# Substitutions in a nanobody against an actinomycete thioredoxin

The target was a thioredoxin from Actinomycetes, a small protein that reduces disulfide bonds. The site spanned two helices, the edge of the β-sheet and the adjoining loops.

Target sequence: MTDSEKSATIKVTDASFATDVLSSNKPVLVDFWATWCGPCKMVAPVLEEIATERATDLTVAKLDVDTNPETARNFQVVSIPTLILFKDGQPVKRIVGAKGKAALLRELSDVVPNLN

Starting nanobody (VHH): QVQLQESGGGLVQAGGSLRLSCAASGSTVSDLSFGWYRQAPGKEREFVAAIYPSGTTYYRDSVKGRFTISRDNAKNTVYLQMNSLKPEDTAVYYCAAARPGELFPWRYWGQGTQVTVSS

Backbone model:
Amino acid sequence: MTDSEKSATIKVTDASFATDVLSSNKPVLVDFWATWCGPCKMVAPVLEEIATERATDLTVAKLDVDTNPETARNFQVVSIPTLILFKDGQPVKRIVGAKGKAALLRELSDVVPNLN
Amino acid sequence: QVQLQESGGGLVQAGGSLRLSCAASGSTVSDLSFGWYRQAPGKEREFVAAIYPSGTTYYRDSVKGRFTISRDNAKNTVYLQMNSLKPEDTAVYYCAAARPGELFPWRYWGQGTQVTVSS
């Protein structure tokens, strides 16, 4: 029974961050975004593609900075969109600004295998 | 430069408690973020707990309610109080730290302290 095919990205919050991101057994790419952020809207479909195509290697999560300011502050997110890649419970790469799919995959490839 | 030294590990019966300490020395340690990680034989290193300068704490689900991370800025020391210990908590526990600009990845690591929980 398949009931979760509508979006490949997961929503995370200040309350769920330790569970869904820091405790994950896969690398987690976290998109720090807000509803007022135009460039964030340009990144969203690219992230859905990556999340779908690379689900076995990577989890893609989205965190709304307006409703989750503690986590955004703790990881020093000062502009959006900002993507932070977490591996083994630690942040390992920060990608600032809207980027296309090929550029994102290139940035991630030194940490997440099989993204080439 | 920051150096980290863990202590407080040892052998304890299931249900028991241990308090791990991690003393930080070197330049400017008051704005550090701290984390505890652990690695059991044959397994990947995993996140246990973290504390940020804001006071925010994060815990792995399997330790939440049993483990408490805290810090003593006067002693430049972070603690992990581990209660209700289980055999699956057996691992080498590592302290890690980073300055705000050094979160990617965490820059400073201790040598680790062994925790063994017998049934």

Numbering runs sequentially along each chain and follows no antibody scheme. All structures, and all judgments of whether a substitution strengthened, weakened or maintained binding, came from computation rather than experiment.

In the starting model, the nanobody's CDR2 lay against the target's helices, around F17 to L22 and E70 to F75, while CDR3 reached target Q76 and the strand from Q90 to R94. From the framework, Y37, F47 and D61 met target G89, L22 and T19, respectively. Each step modified the best design so far, the incumbent, and was compared with it.

## Step 1: F104P

Proline replaced F104 in CDR3, whose ring rested on target I84 and the stretch from P91 to R94. The variant ranked far lower and could not be placed reliably on the target. In this version of the loop, losing the ring and putting a proline directly before the binder's P105 may have left CDR3 unable to fit the strand.

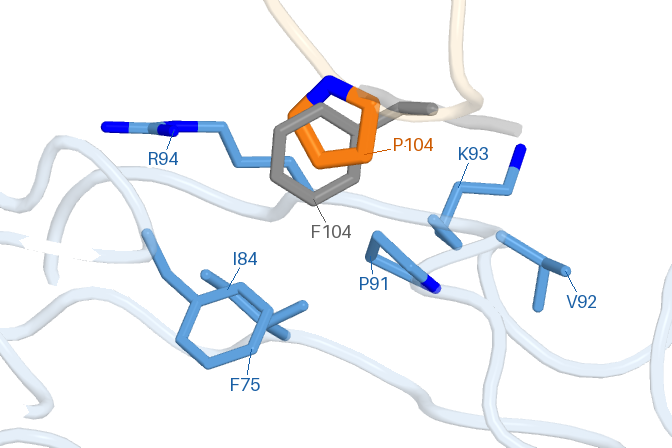
F104P beside target F75, I84 and P91 to R94, with the old side chain in gray, the new one in orange and target residues in blue. Dashes in these pictures mark polar contacts in a single prediction; only those that persist from model to model count as bonds in the text.

## Step 2: Y52F, L103G and P105F

In CDR2, Y52 lay against target N74 and F75; in CDR3, L103 touched target Q76 and P105 touched target V92. Substituting all three was predicted to be beneficial, and the variant became the incumbent.

F52 kept the tyrosine's partners, G103 made no lasting contact, and F105 settled against target F75, Q76 and P91. The framework gained contacts with target G89 and S23, although hydrogen bonds from binder T56, P100 and W106 were lost. The added aromatic surface may have outweighed those losses, but no single substitution could be credited.

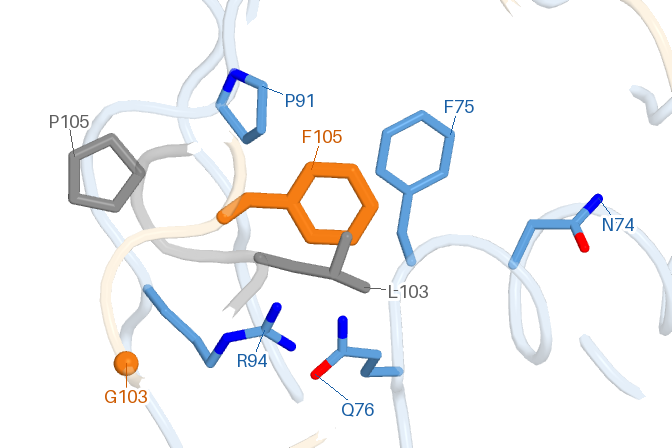
P105F and L103G near target F75, Q76 and P91, with the old binder laid onto the new pose.

## Step 3: W106V

W106 in CDR3, which covered target Q90 and P91, was exchanged for valine. The result was a large predicted loss, with no dependable model of the complex. A short, branched side chain probably could not replace the indole, either against the strand or as a support for the loop.

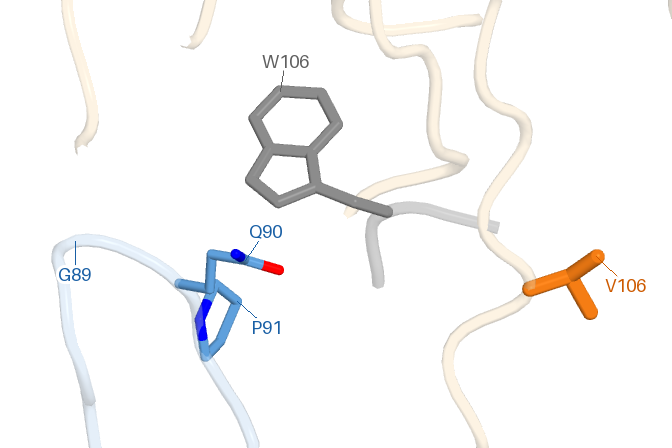
W106V near target G89, Q90 and P91, with the variant laid onto the earlier design's pose.

## Step 4: F52Y, Y58N and F105H

Three of the binder's aromatic residues changed together. F52 touched target N74 and F75, and F105 touched target F75, Q76 and P91. Y58, in CDR2, sat on target F17, A18 and L22 while hydrogen-bonding to T71 and N74.

The combination was predicted to be highly damaging, and no convincing arrangement emerged. Asparagine seemed too short to bridge the two helices as tyrosine had, though the three effects were not separated.

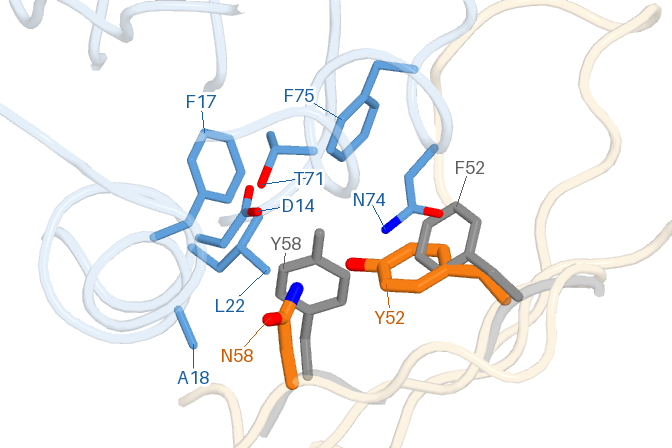
Y58N and F52Y with target F17, A18, L22, T71, N74 and F75.

## Step 5: S33D, F34N and F105P

Neither S33 nor F34, both in CDR1, touched the target consistently, whereas F105, here returned to proline, lay against target F75, Q76 and P91. This variant ranked far below the incumbent, and its position on the target was uncertain. The new charge, the loss of a phenylalanine that probably faced the nanobody's core, and the missing CDR3 ring were all possible causes.

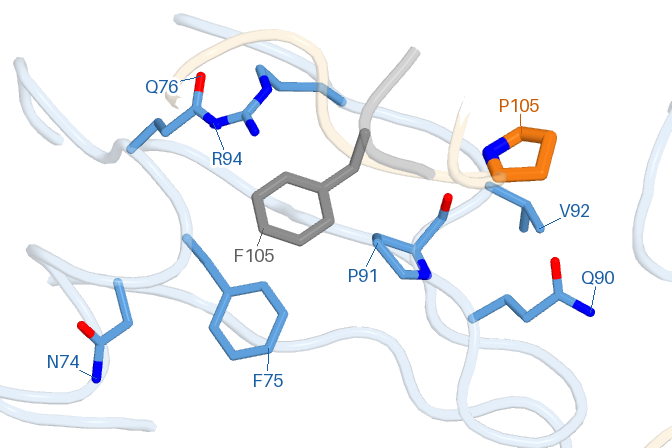
F105P near target F75, Q76, P91 and V92, with the variant superimposed on the earlier pose.

## Step 6: Y58W

Tryptophan took the place of binder Y58, which joined the target's F17, A18 and L22 patch to its polar T71 and N74. The substitution was predicted to be strongly deleterious and gave no trustworthy pose. The indole is bulkier and has no hydroxyl, so it probably could not reproduce tyrosine's combination of packing and hydrogen bonding.

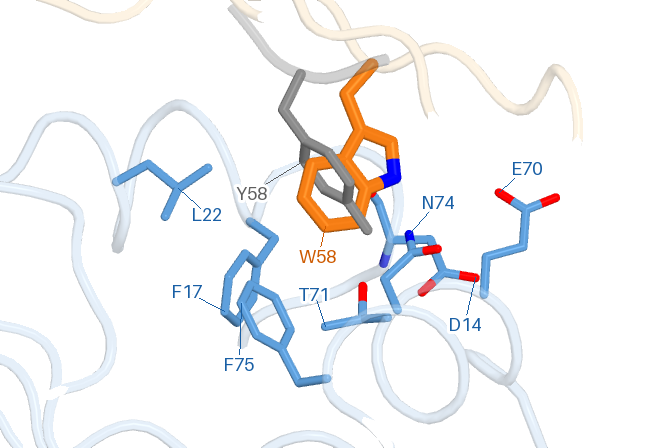
Y58W among target F17, L22, T71, N74 and F75.

## Step 7: S33D

Binder S33, which had no stable partner on the target, was changed to aspartate on its own. A large predicted loss followed, and the complex could not be modelled with confidence. S33D was therefore sufficient for a loss like that in step 5, without clearing the other substitutions made there. The contacts did not explain it, though a charge close to the interface may have been costly to bury.

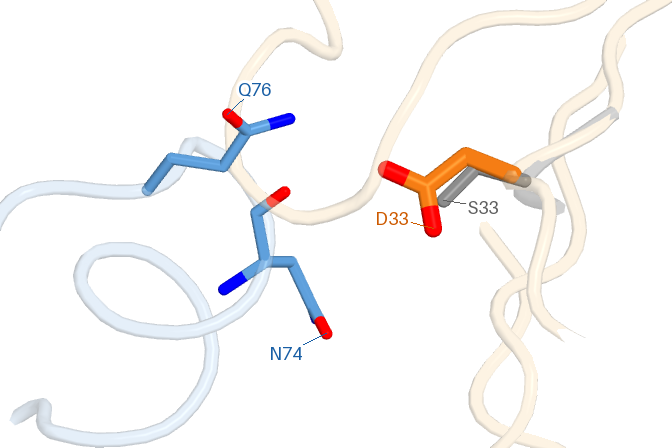
S33D near target N74 and Q76, with the variant placed on the earlier design's pose.

## Step 8: Y58H

Histidine offered a smaller, more polar ring where binder Y58 met target F17, A18, L22, T71 and N74. It ranked far lower, with no well-defined placement. Histidine probably covered the nonpolar patch less well and fell short of the partners that the tyrosine hydroxyl could reach.

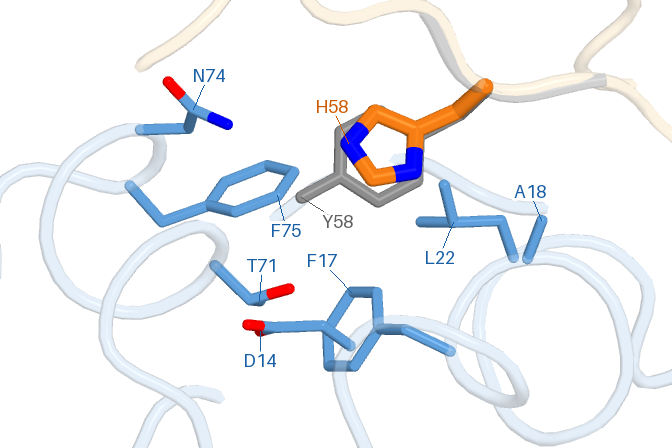
Y58H overlaid on the earlier pose, with target F17, A18, L22, T71 and N74.

## Step 9: T57I

T57, between T56 and Y58 in CDR2, had no persistent contact with the target. Isoleucine there was predicted to be advantageous and was carried forward.

I57 also stayed off the target, but its neighbour T56 regained a hydrogen bond to target N74. The effect was presumably indirect: isoleucine suits β-strands and may have steadied the segment that presented T56 and Y58.

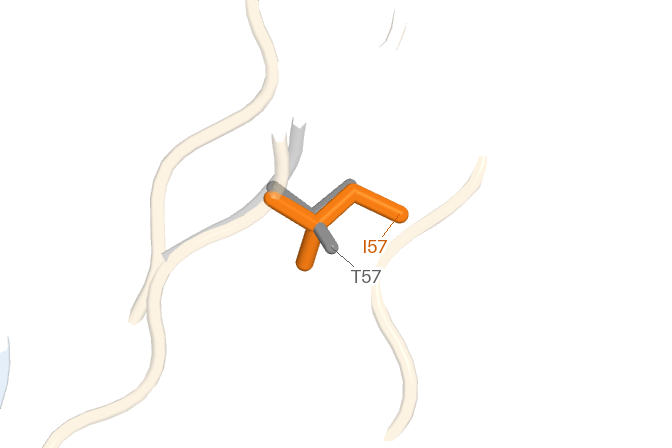
T57I, with no target residue close enough to be drawn.

## Step 10: Y58K, F104M and F105Y

In the new incumbent, Y58 touched target F75 as well as its earlier partners, F104 lay on target F75 and P91, and F105 had shifted to target P91, V92 and K93. Replacing all three was predicted to be severely damaging and left no reliable pose. Losing the ring and hydroxyl of Y58 was a plausible cause, given the earlier substitutions there, but the CDR3 changes may have contributed.

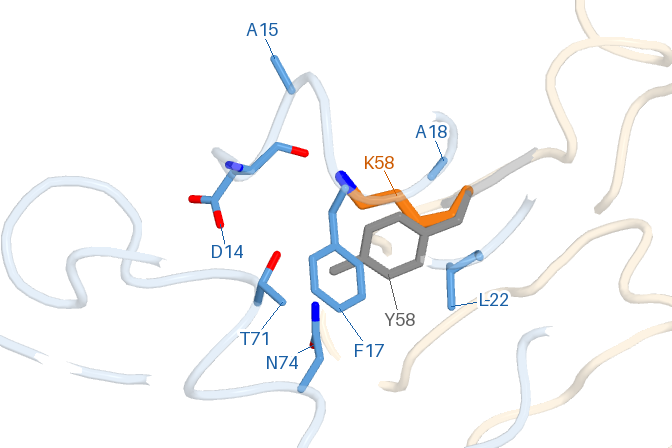
Y58K set onto the earlier pose, near target D14, F17, A18, L22, T71 and N74.

## Step 11: F104P

Proline replaced binder F104, which now contacted target F75 and P91. The variant ranked higher and became the incumbent.

P104 nestled against target F75, I84, P91 and R94. The backbone at binder R99 and G103 gained hydrogen bonds to target Q76, and F105 extended its contact to target R94. The same substitution had been a large predicted loss in step 1, when its neighbours were leucine and proline. Between glycine and phenylalanine, proline could probably fix a useful turn while F105 covered the strand.

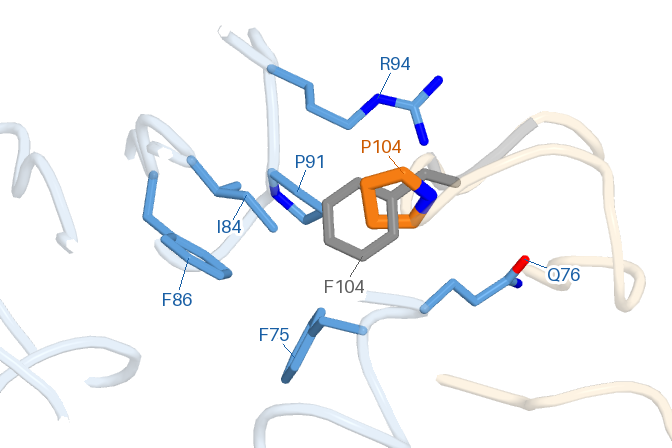
F104P with target F75, Q76, I84, F86, P91 and R94.

## Step 12: P100N, G101T and E102G

Three consecutive CDR3 residues were substituted. P100 and E102 only grazed target Q76, while G101 hydrogen-bonded to it through the backbone. The outcome was a predicted loss.

N100 leaned on target Q76, T101 scarcely reached it, and G102 had no regular contact. Binder F105 picked up target F75 and Q76, but G103 lost its hydrogen bond and P104 left target F75 and I84. The original segment therefore seemed to matter mainly for the shape it gave the loop.

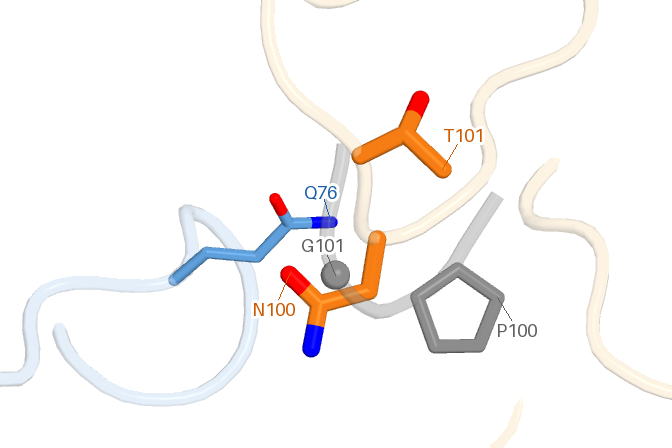
G101T and P100N beside target Q76.

## Step 13: G103Q

Glutamine added a side chain at binder G103, whose backbone hydrogen-bonded to target Q76. The substitution was predicted to be neutral, so the incumbent stayed.

Q103 reached target R94, and F105 gained target F75 and Q76. In exchange, the backbone bonds from binder positions 99 and 103 disappeared, as did the contact of P104 with target F75 and I84. The gains and losses apparently cancelled.

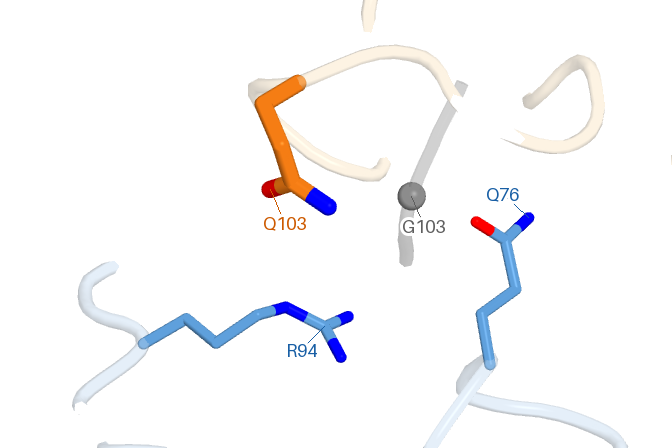
G103Q with target Q76 and R94, the old binder laid onto the new pose.

## Step 14: Y58W

With the remodelled CDR3 in place, tryptophan replaced Y58, which rested on target F17, A18, L22 and F75 and hydrogen-bonded to T71 and N74. It ranked lower, a milder setback than in step 6.

W58 kept the nonpolar contacts and touched target T71, but the hydrogen bonds were gone. Binder F52 and T56 lost packing against target F75 and N74, respectively, and R99 lost its bond to target Q76. Covering the patch was apparently not enough without the hydroxyl, and the larger ring may have displaced its neighbours.

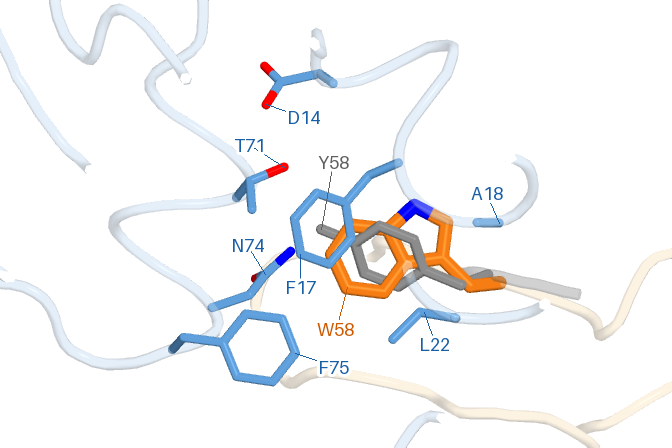
Y58W with target F17, A18, L22, T71, N74 and F75.

## Step 15: T56S, E102I and F105V

Binder T56 hydrogen-bonded to target E70 and N74, E102 brushed target Q76, and F105 lay along the target strand from P91 to R94. Together, the substitutions were predicted to be strongly deleterious.

S56 preserved the hydrogen bonds, I102 found no steady partner, and V105 only just reached target P91. Framework F47 also lost its contacts with target D88 and G89, and R99 its bond to target Q76. Uncovering the strand was the likeliest cause, although F105V was not tested alone.

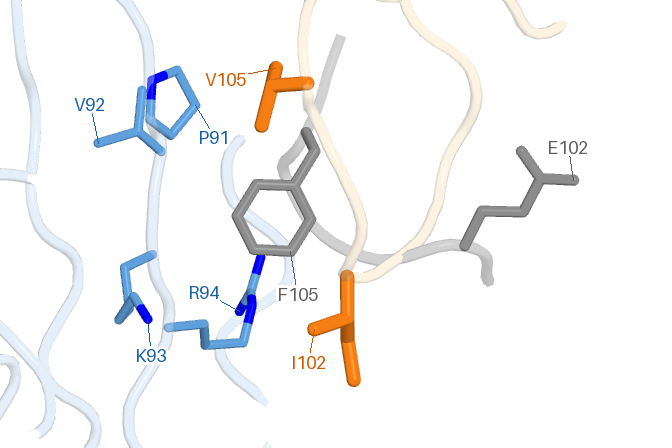
F105V and E102I with target P91, V92, K93 and R94.

## Step 16: Y58H

Histidine was substituted for binder Y58, still seated between the target's F17, A18 and L22 on one side and T71, N74 and F75 on the other. The predicted loss was large, and no credible pose was found. As in step 8, the smaller ring probably could not span the helices, and the intervening T57I and F104P did not compensate.

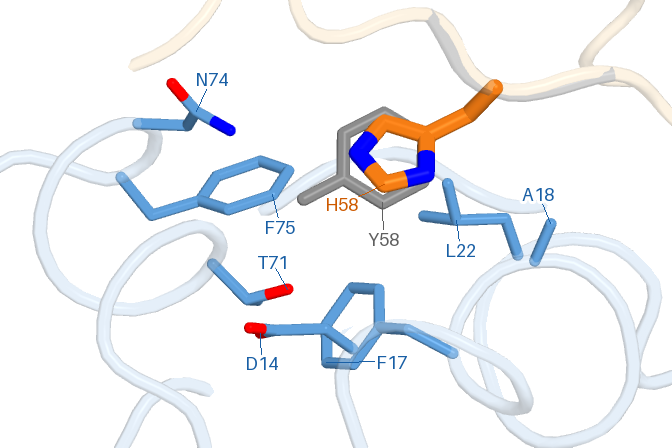
Y58H near target F17, A18, L22, T71, N74 and F75, with the variant laid onto the earlier pose.

## Step 17: F52Y

Binder F52, lying against target N74 and F75, was returned to the starting tyrosine. This was predicted to be tolerated, with about the same rank, and the incumbent was retained.

Y52 kept the same partners. Elsewhere, the backbone of binder E102 gained a bond to target Q76, while T56 and P104 lost packing on target N74 and P91, respectively. The hydroxyl seemed unimportant here, suggesting that the gain in step 2 owed more to CDR3.

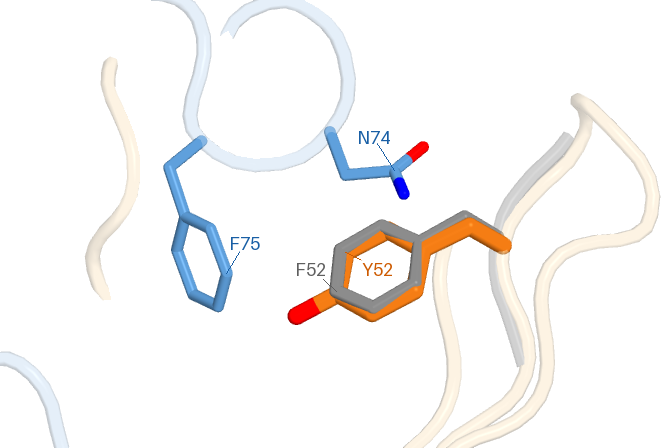
F52Y beside target N74 and F75.

## The final design: Y52F, T57I, L103G, F104P and P105F

The best design was the one from step 11, which also carried the substitutions of steps 2 and 9. It ranked far higher than the starting nanobody, and its interface was predicted with confidence.

Final sequence: QVQLQESGGGLVQAGGSLRLSCAASGSTVSDLSFGWYRQAPGKEREFVAAIFPSGTIYYRDSVKGRFTISRDNAKNTVYLQMNSLKPEDTAVYYCAAARPGEGPFWRYWGQGTQVTVSS

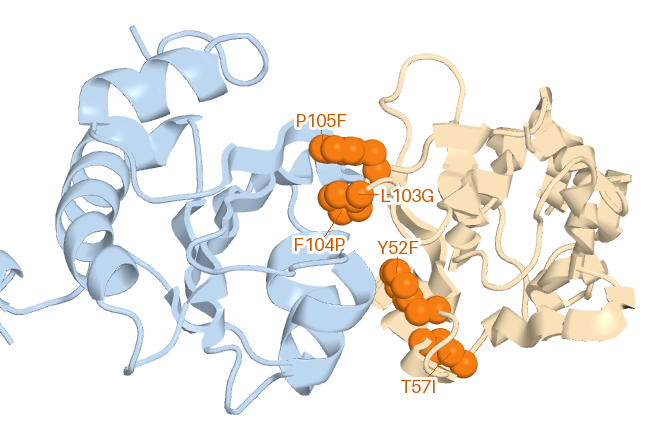
The whole final complex, with the target in pale blue, the binder in pale orange and the side chains that differ from the start as orange spheres.

## What this target wants from a binder

At the helices, the predictions favored tyrosine at binder position 58, with its ring on target F17, A18, L22 and F75 and hydrogen bonds to T71 and N74. Binder position 52 accepted phenylalanine or tyrosine. The small polar S54 and T56 bonded to target N74, with T56 also reaching E70, and isoleucine was preferred to threonine at position 57 despite making no contact.

At the strand, they favored a CDR3 with proline at 104 against target F75 and I84, phenylalanine at 105 along target P91 to R94, and backbone groups available to target Q76. Binder position 103 took glycine or glutamine. Framework Y37, F47, D61 and W109 completed the modelled interface but were never varied.

The predictions argued against replacing binder Y58, placing aspartate at 33, or leaving both 104 and 105 without an aromatic ring. They also disfavored the rewriting of positions 100 to 102, and valine at 106, although W106 had no steady target contact in the final model. Above all, they favored judging a loop substitution together with its neighbours, since proline at 104 was predicted to be damaging in one CDR3 and beneficial in another.